# Substitutions in a minibinder against molybdopterin synthase

The target is the catalytic subunit of a bacterial molybdopterin synthase.

Target sequence: MSVSAILRSGPFRADAELGLFLGGRQGDGAVVTFVGLARDSAVDGPVSGLYLDHYPGFTERSLETIAADAARRFAISDIHVVHRCGGVRPGEAIVFVAVAAPHRRAAFEAADYLMDRLKTEAAFWKREDGPDGSRWIEPTDNDRADRARWSD

Starting binder sequence: MPVTEEDFDALNERLKRMAAEGAPKEELEEAAEEVLEAAYDLIERGLGESRFQRIDPAVIADVKAR

Predicted complex (target, then binder):
Amino acid sequence: MSVSAILRSGPFRADAELGLFLGGRQGDGAVVTFVGLARDSAVDGPVSGLYLDHYPGFTERSLETIAADAARRFAISDIHVVHRCGGVRPGEAIVFVAVAAPHRRAAFEAADYLMDRLKTEAAFWKREDGPDGSRWIEPTDNDRADRARWSD
Amino acid sequence: MPVTEEDFDALNERLKRMAAEGAPKEELEEAAEEVLEAAYDLIERGLGESRFQRIDPAVIADVKAR
């Protein structure tokens, strides 16, 4: 079982990350991937950018801790997470998750669990930038409800 | 004794007051890192939902700026 969680300040290619993650696997029957993308709109109107502030050291620790927890909780072989920080333009990947497991259910559940924790607990401060200015946003009530589905 | 949610709240309120009162940057940095460590401890035990986000992003930006 291995765990990788990486913070990137610049754009990354999710397809390249998936290609590397798939290479050389022989014992796993499933790989599940999720790619979160920055949208060009929100409830309040157009979005010109997303800014993900972080605290060096603490943010990396939070990603590693959450990914390691998912790996302990589910019967999986490998986790790879790439998460952006800094300025993210619409259409860019914010987060890439890949989970490998012998069987598909554990891979799906681990990816779902990991994303619910990342959205609500990773040490990021999100700012939406738009034509009328910028605002800091928090996890939504739906994000919190999704997190609450999982027992500790 | 493990950090409680109440401990985090108290540390975070203290940080907020220090920032409002214009505390020296070095003192704000120390206080911010104490709050961050408390949030991290809660996350490590699965109790960290939204804890980092409750810390004022303007204070975080100010501490990091110099």
């Amino acid at each position: 079982m291995s765990v990788s969680a990486i913070l990137r300040s610049g754009p990354f290619r999710a397809d390249a990350e998936l290609g590397l993650f798939l290479g050389g696997r022989q014992g796993d029957g499933a790989v599940v991937t999720f790619v979160g993308l920055a949208r060009d709109s929100a409830v309040d109107g157009p979005v010109s950018g997303l800014y993900l502030d972080h605290y060096p050291g603490f943010t990396e620790r939070s990603l590693e801790t959450i990914a390691a927890d998912a790996a302990r909780r589910f019967a999986i072989s490998d986790i790879h997470v790439v998460h952006r920080c800094g300025g993210v333009r619409p259409g860019e990947a914010i987060v890439f998750v890949a989970v490998a497991a012998p069987h598909r259910r554990a891979a799906f559940e681990a990816a779902d669990y990991l994303m619910d924790r990342l959205k609500t607990e990773a040490a990021f401060w999100k700012r939406e930038d738009g034509p009328d200015g910028s605002r800091w946003i928090e996890p939504t009530d739906n994000d919190r409800a999704d997190r609450a589905r999982w027992s500790d | 004794m493990p950090v409680t949610e109440e401990d985090f709240d108290a540390l975070n309120e203290r940080l907020k007051r220090m920032a409002a009162e214009g505390a020296p940057k070095e003192e704000l940095e120390e206080a911010a890192e104490e709050v961050l460590e408390a949030a991290y401890d809660l996350i490590e035990r699965g109790l960290g939902e939204s804890r980092f986000q409750r810390i004022d992003p303007a204070v975080i930006a100010d501490v990091k700026a110099r």

Every structure and every effect reported here comes from computation, not measurement.

## Round 1: I60S

The sequence containing I60S is predicted to bind the target far more loosely than the starting design, which is the first template. In binder helix 3, I60 rests against target Y55 and W125, whereas serine reaches only W125. Binder E33 also loses target Y55 and F58, and new contacts from binder Y40, E49 and F52 do not compensate. A small polar side chain probably covers the two aromatic rings poorly. The template keeps I60.

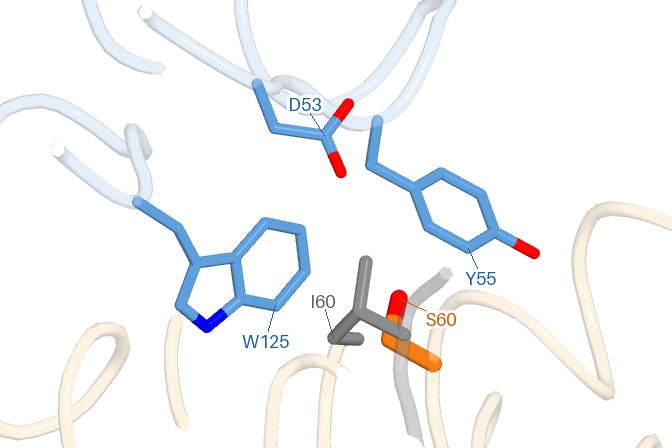
I60S beside target D53, Y55 and W125, with the old side chain in gray, the new one in orange and target residues in blue. Each close-up shows one of several predicted models, with close polar atoms joined by dashes; the text goes by what most predictions agree on, which may be fewer bonds.

## Round 2: E29K+L36K

E29K+L36K likely disfavors complex formation strongly. Both positions lie in binder helix 2, where E29 only grazes target Y55 but L36 nestles among target Y55, F58 and W125. The variant cannot be placed reliably on the target. Burying a charge among these rings is a plausible cause, although the two substitutions are not separated. Neither is kept.

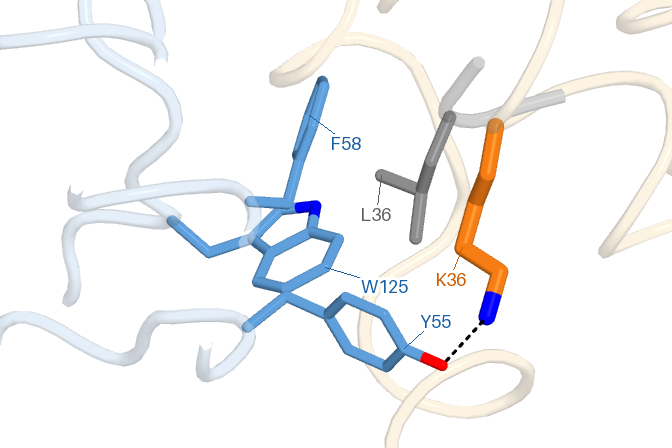
L36K with target Y55, F58 and W125.

## Round 3: V3A+A58E

The predicted outcome of V3A+A58E is a more stable complex. Binder position 3, in a loop, makes no lasting target contact as either residue. In helix 3, A58 makes none either, but E58 forms a hydrogen bond to target W136. That bond could help, yet the gain cannot be assigned to one substitution. Both enter the template.

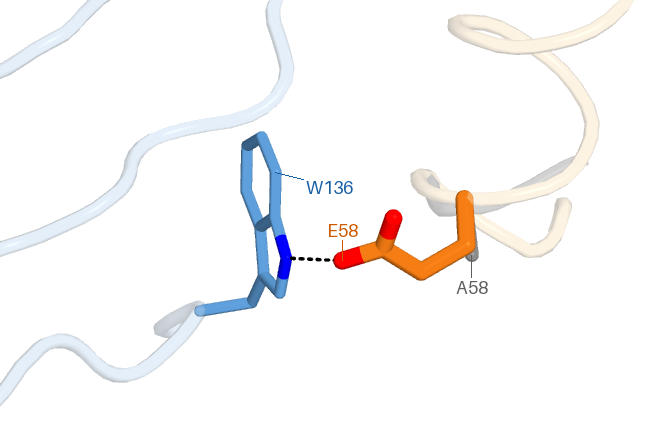
A58E with target W136.

## Round 4: G46W

With G46W, the binder is expected to bind much less tightly. G46 sits in the loop between binder helices 2 and 3, its backbone hydrogen bonded to target R147. The variant has no dependable bound structure. The bulky indole may not fit here, or the loop may need a backbone shape that glycine adopts more easily. G46 stays.

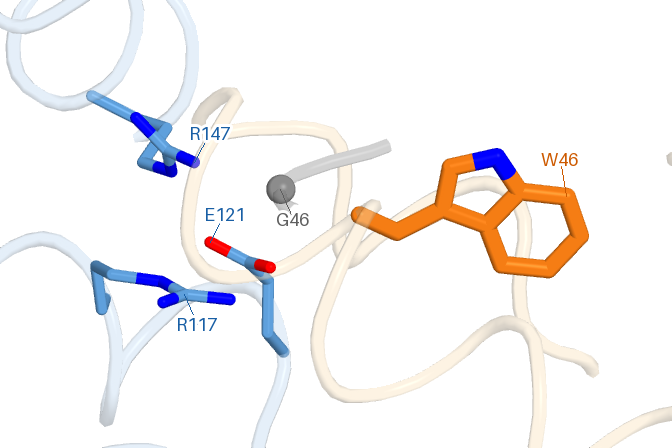
G46W, overlaid on the template's pose, with target R117, E121 and R147.

## Round 5: Q53V+P57L

The sequence containing Q53V+P57L is predicted to bind far more loosely. Binder loop residue Q53 hydrogen bonds to the backbone of target A122 and F124 and touches target P139, while P57 in helix 3 lies against target W125 and W136. The variant's placement is uncertain. Valine cannot supply glutamine's side-chain hydrogen bonds, and leucine lacks proline's compact, rigid ring, so either could be responsible. The pair is dropped.

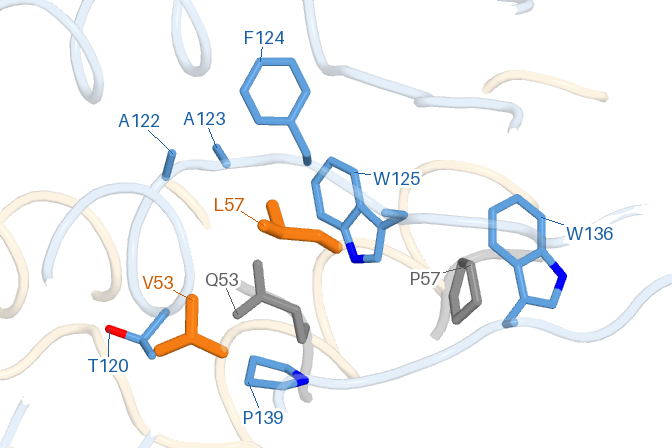
Q53V+P57L, overlaid on the template's pose, with target T120, A122, A123, F124, W125, W136 and P139.

## Round 6: L36Y+I60Y

L36Y+I60Y likely disfavors complex formation by a wide margin. Binder L36 and I60 converge on target Y55 and W125 from helices 2 and 3, and with two tyrosines no convincing complex emerges. An aromatic patch does not necessarily welcome more rings: the space may suit branched aliphatic groups and be too tight for this pair. The template is unchanged.

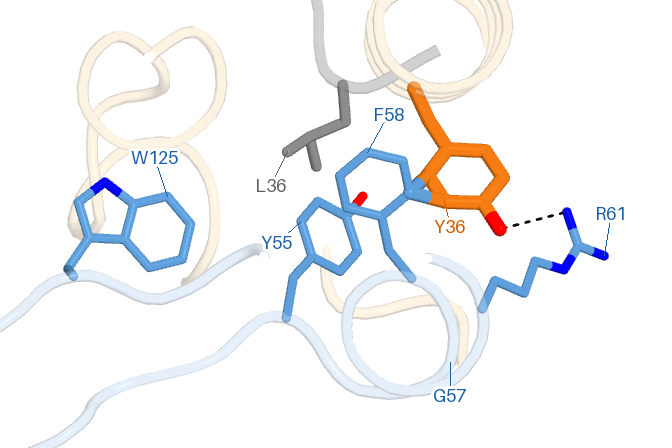
L36Y with target Y55, G57, F58, R61 and W125.

## Round 7: K16T

The computed outcome of K16T is a complex of about the same stability. This position in binder helix 1 has no persistent contact with the target as lysine or threonine, which fits the lack of effect. The template retains K16.

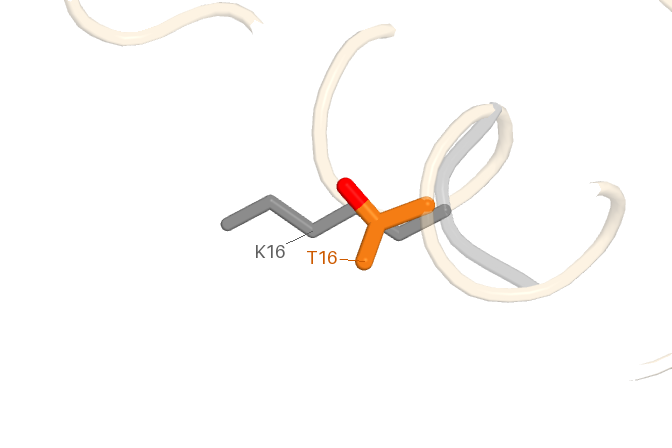
K16T, with no target residue near enough to draw.

## Round 8: E33D+E49S

With E33D+E49S, the binder is expected to bind about as tightly. In binder helix 2, E33 hydrogen bonds to target Y55 and lies against that ring and target F58, while the shorter aspartate only skims them. Binder loop residue E49 leans on target R144, whereas serine just brushes target T120, E121, R144 and R147. Neither glutamate's contacts appear essential. The substitutions are not carried forward.

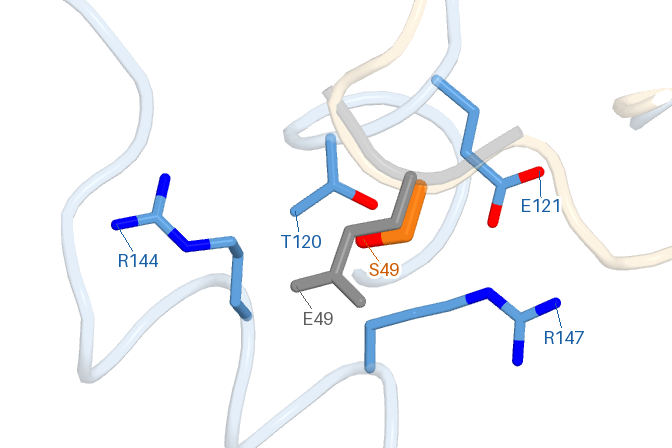
E49S with target T120, E121, R144 and R147.

## Round 9: E58R

The sequence containing E58R is predicted to bind with roughly unchanged tightness. Arginine reverses the charge at this helix 3 position and trades the hydrogen bond to target W136 for a glancing contact. The bond therefore seems dispensable, which makes it a doubtful explanation for the gain in round 3. E58 stays in the template.

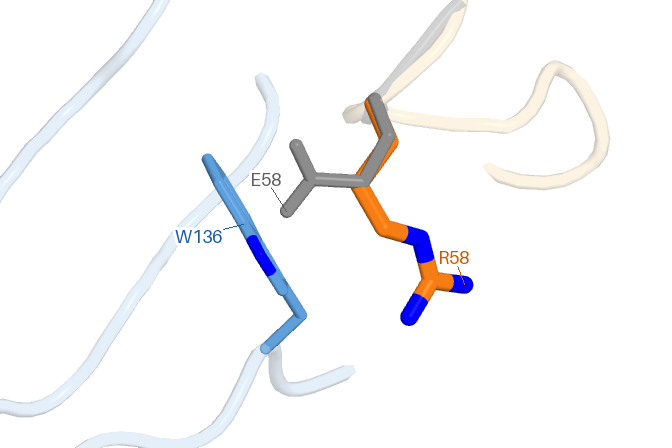
E58R with target W136.

## Round 10: D62E

D62E likely leaves complex formation essentially unaffected. It lengthens an acidic side chain in binder helix 3 by one methylene, and neither form engages the target steadily. D62 is retained.

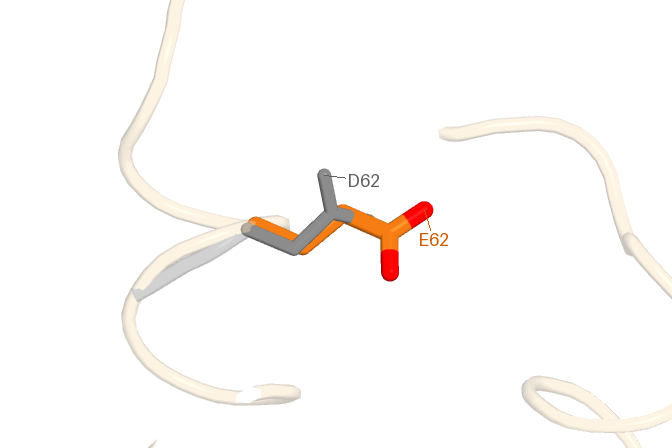
D62E, with no target residue close enough to show.

## Round 11: I43Q

The modelled outcome of I43Q is little change in the stability of the complex. In binder helix 2, I43 contacts target E121 and makes a backbone hydrogen bond to target R117. Glutamine keeps only the E121 contact. In the binder loop, G46 and S50 lose their backbone bonds to target R147 and T120, respectively, and E49 leaves target R144. These losses do not explain the neutral result. The template keeps I43.

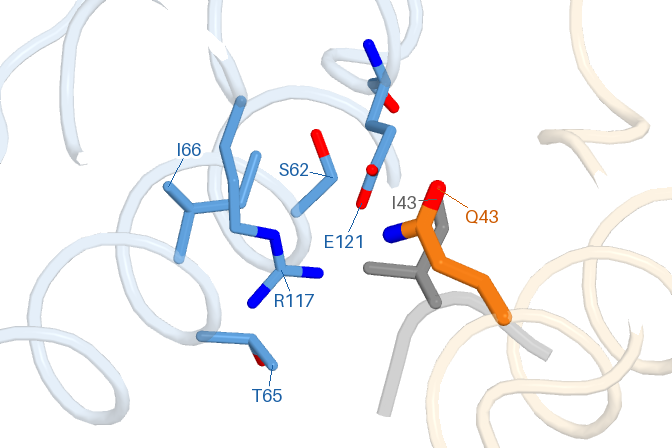
I43Q with target S62, T65, I66, R117 and E121.

## Round 12: E49T

With E49T, the binder is expected to bind more tightly. Threonine at this loop position rests on target R144 as glutamate does, and binder G46 loses its backbone bond to target R147, so the contacts offer no clear reason. Removing a negative charge near target E121 might help, but serine also removes it and brings no gain alongside E33D. Threonine's branched shape may suit the loop better. E49T joins the template.

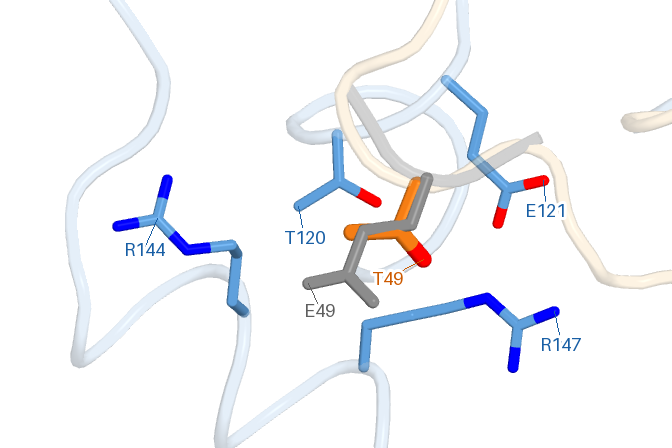
E49T with target T120, E121, R144 and R147.

## Round 13: L36Q+E37R

The sequence containing L36Q+E37R is predicted to bind much more loosely. In the template's helix 2, L36 sits against target Y55, F58 and W125, while E37 touches target F58 and forms a salt bridge with target R61. No trustworthy arrangement is found for the variant. Glutamine would bring a polar amide to the rings and arginine would face a like charge, so either or both may do the damage. Both are discarded.

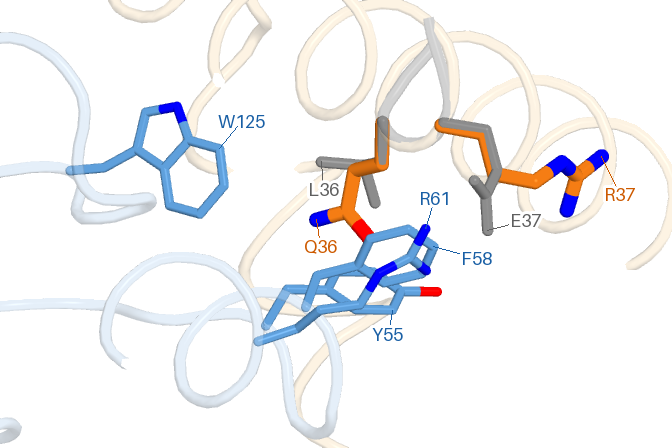
L36Q+E37R, overlaid on the template's pose, with target Y55, F58, R61 and W125.

## Round 14: P57Y+K64N

P57Y+K64N likely disfavors complex formation sharply. In binder helix 3, P57 meets target W125 and W136. Binder K64 forms a salt bridge with target D53, hydrogen bonds to the backbone of target H54 and lies along target Y55. How the variant would dock is unresolved. Asparagine lacks lysine's reach and charge, and tyrosine may crowd the tryptophans, but their effects cannot be told apart. Neither is adopted.

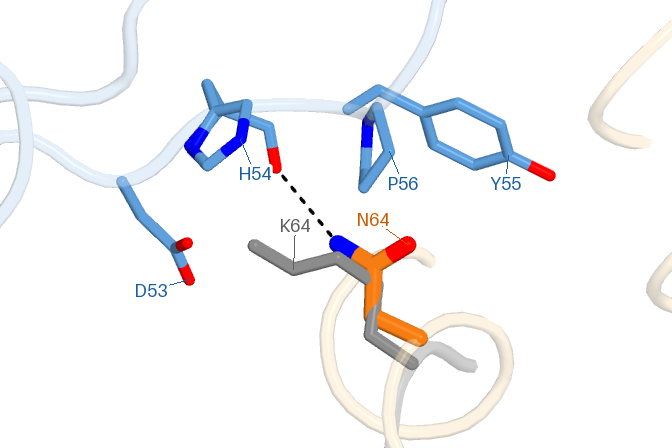
K64N with target D53, H54, Y55 and P56.

## Round 15: I43Q

The predicted outcome of I43Q, now on the template carrying T49, is a more stable complex. Glutamine again gives up the backbone bond to target R117 and stays against target E121, but here it also hydrogen bonds to that residue's backbone. Binder E44 gains contact with target T65 and a salt bridge with target R117, and binder T49 gains a hydrogen bond to target T120. Binder F52 loses its packing against target W125.

Only E49T distinguishes this template from that of round 11, which suggests that threonine lets helix 2 and the loop settle where these polar contacts can form. I43Q is carried forward.

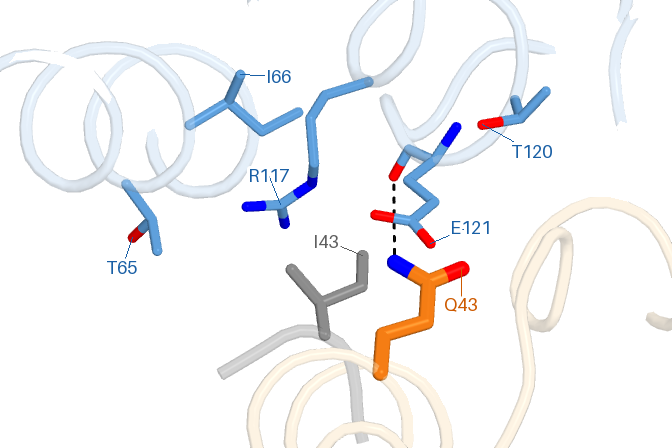
I43Q with target T65, I66, R117, T120 and E121.

## Round 16: Q43F+F52L

With Q43F+F52L, the binder is expected to bind far less tightly. In binder helix 2, F43 spreads over target S62, T65, I66 and E121 but lacks glutamine's bond to the E121 backbone. In the binder loop, L52 keeps the contact with target A123 and the backbone bond to target W125, but no longer reaches target S62. Binder I55 gains packing against target W125, while binder E33 loses it with target F58, and binder Y40 and E44 with target T65.

The added nonpolar contact apparently fails to repay these losses, though neither substitution can be blamed alone. The template keeps Q43 and F52.

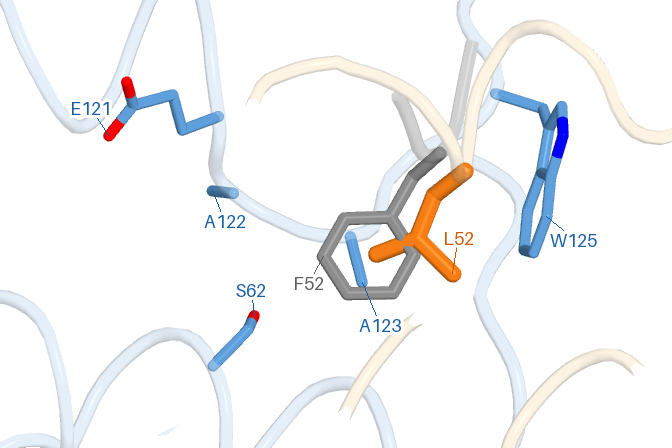
F52L with target S62, E121, A122, A123 and W125.

## The final design

The best design is the template from round 15, V3A+I43Q+E49T+A58E, which is predicted to bind far more tightly than the starting binder.

Final sequence: MPATEEDFDALNERLKRMAAEGAPKEELEEAAEEVLEAAYDLQERGLGTSRFQRIDPEVIADVKAR

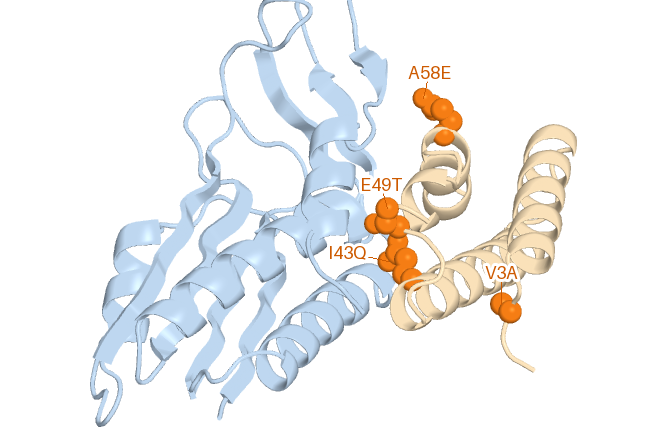
The whole final complex, with the target in pale blue, the binder in pale orange and the side chains of V3A+I43Q+E49T+A58E as orange spheres.

## What this target wants from a binder

The predictions favor medium-sized aliphatic side chains, binder L36 and I60, against the aromatic patch of target Y55, F58 and W125, with compact binder P57 beside target W125 and W136. Around this core, the favored designs pair binder E37 with target R61 and binder K64 with target D53. Of these binder positions, only 60 is tested alone, so the case for the others rests on paired substitutions.

Along target T120 to W125, the predictions favor hydrogen bonding, through the backbone of binder S50, F52 and I55 and through glutamines at binder positions 43 and 53. Threonine is preferred at binder position 49, and Q43 brings a gain only once T49 is present. Binder positions 16, 33, 58 and 62 tolerate the changes tried.

In the binder, the predictions argue against serine at 60 and tryptophan in place of G46. They also disfavor combinations that put charged, polar or bulky residues at 36, enlarge P57, remove the salt bridges of E37 or K64, or exchange the two glutamines for nonpolar side chains.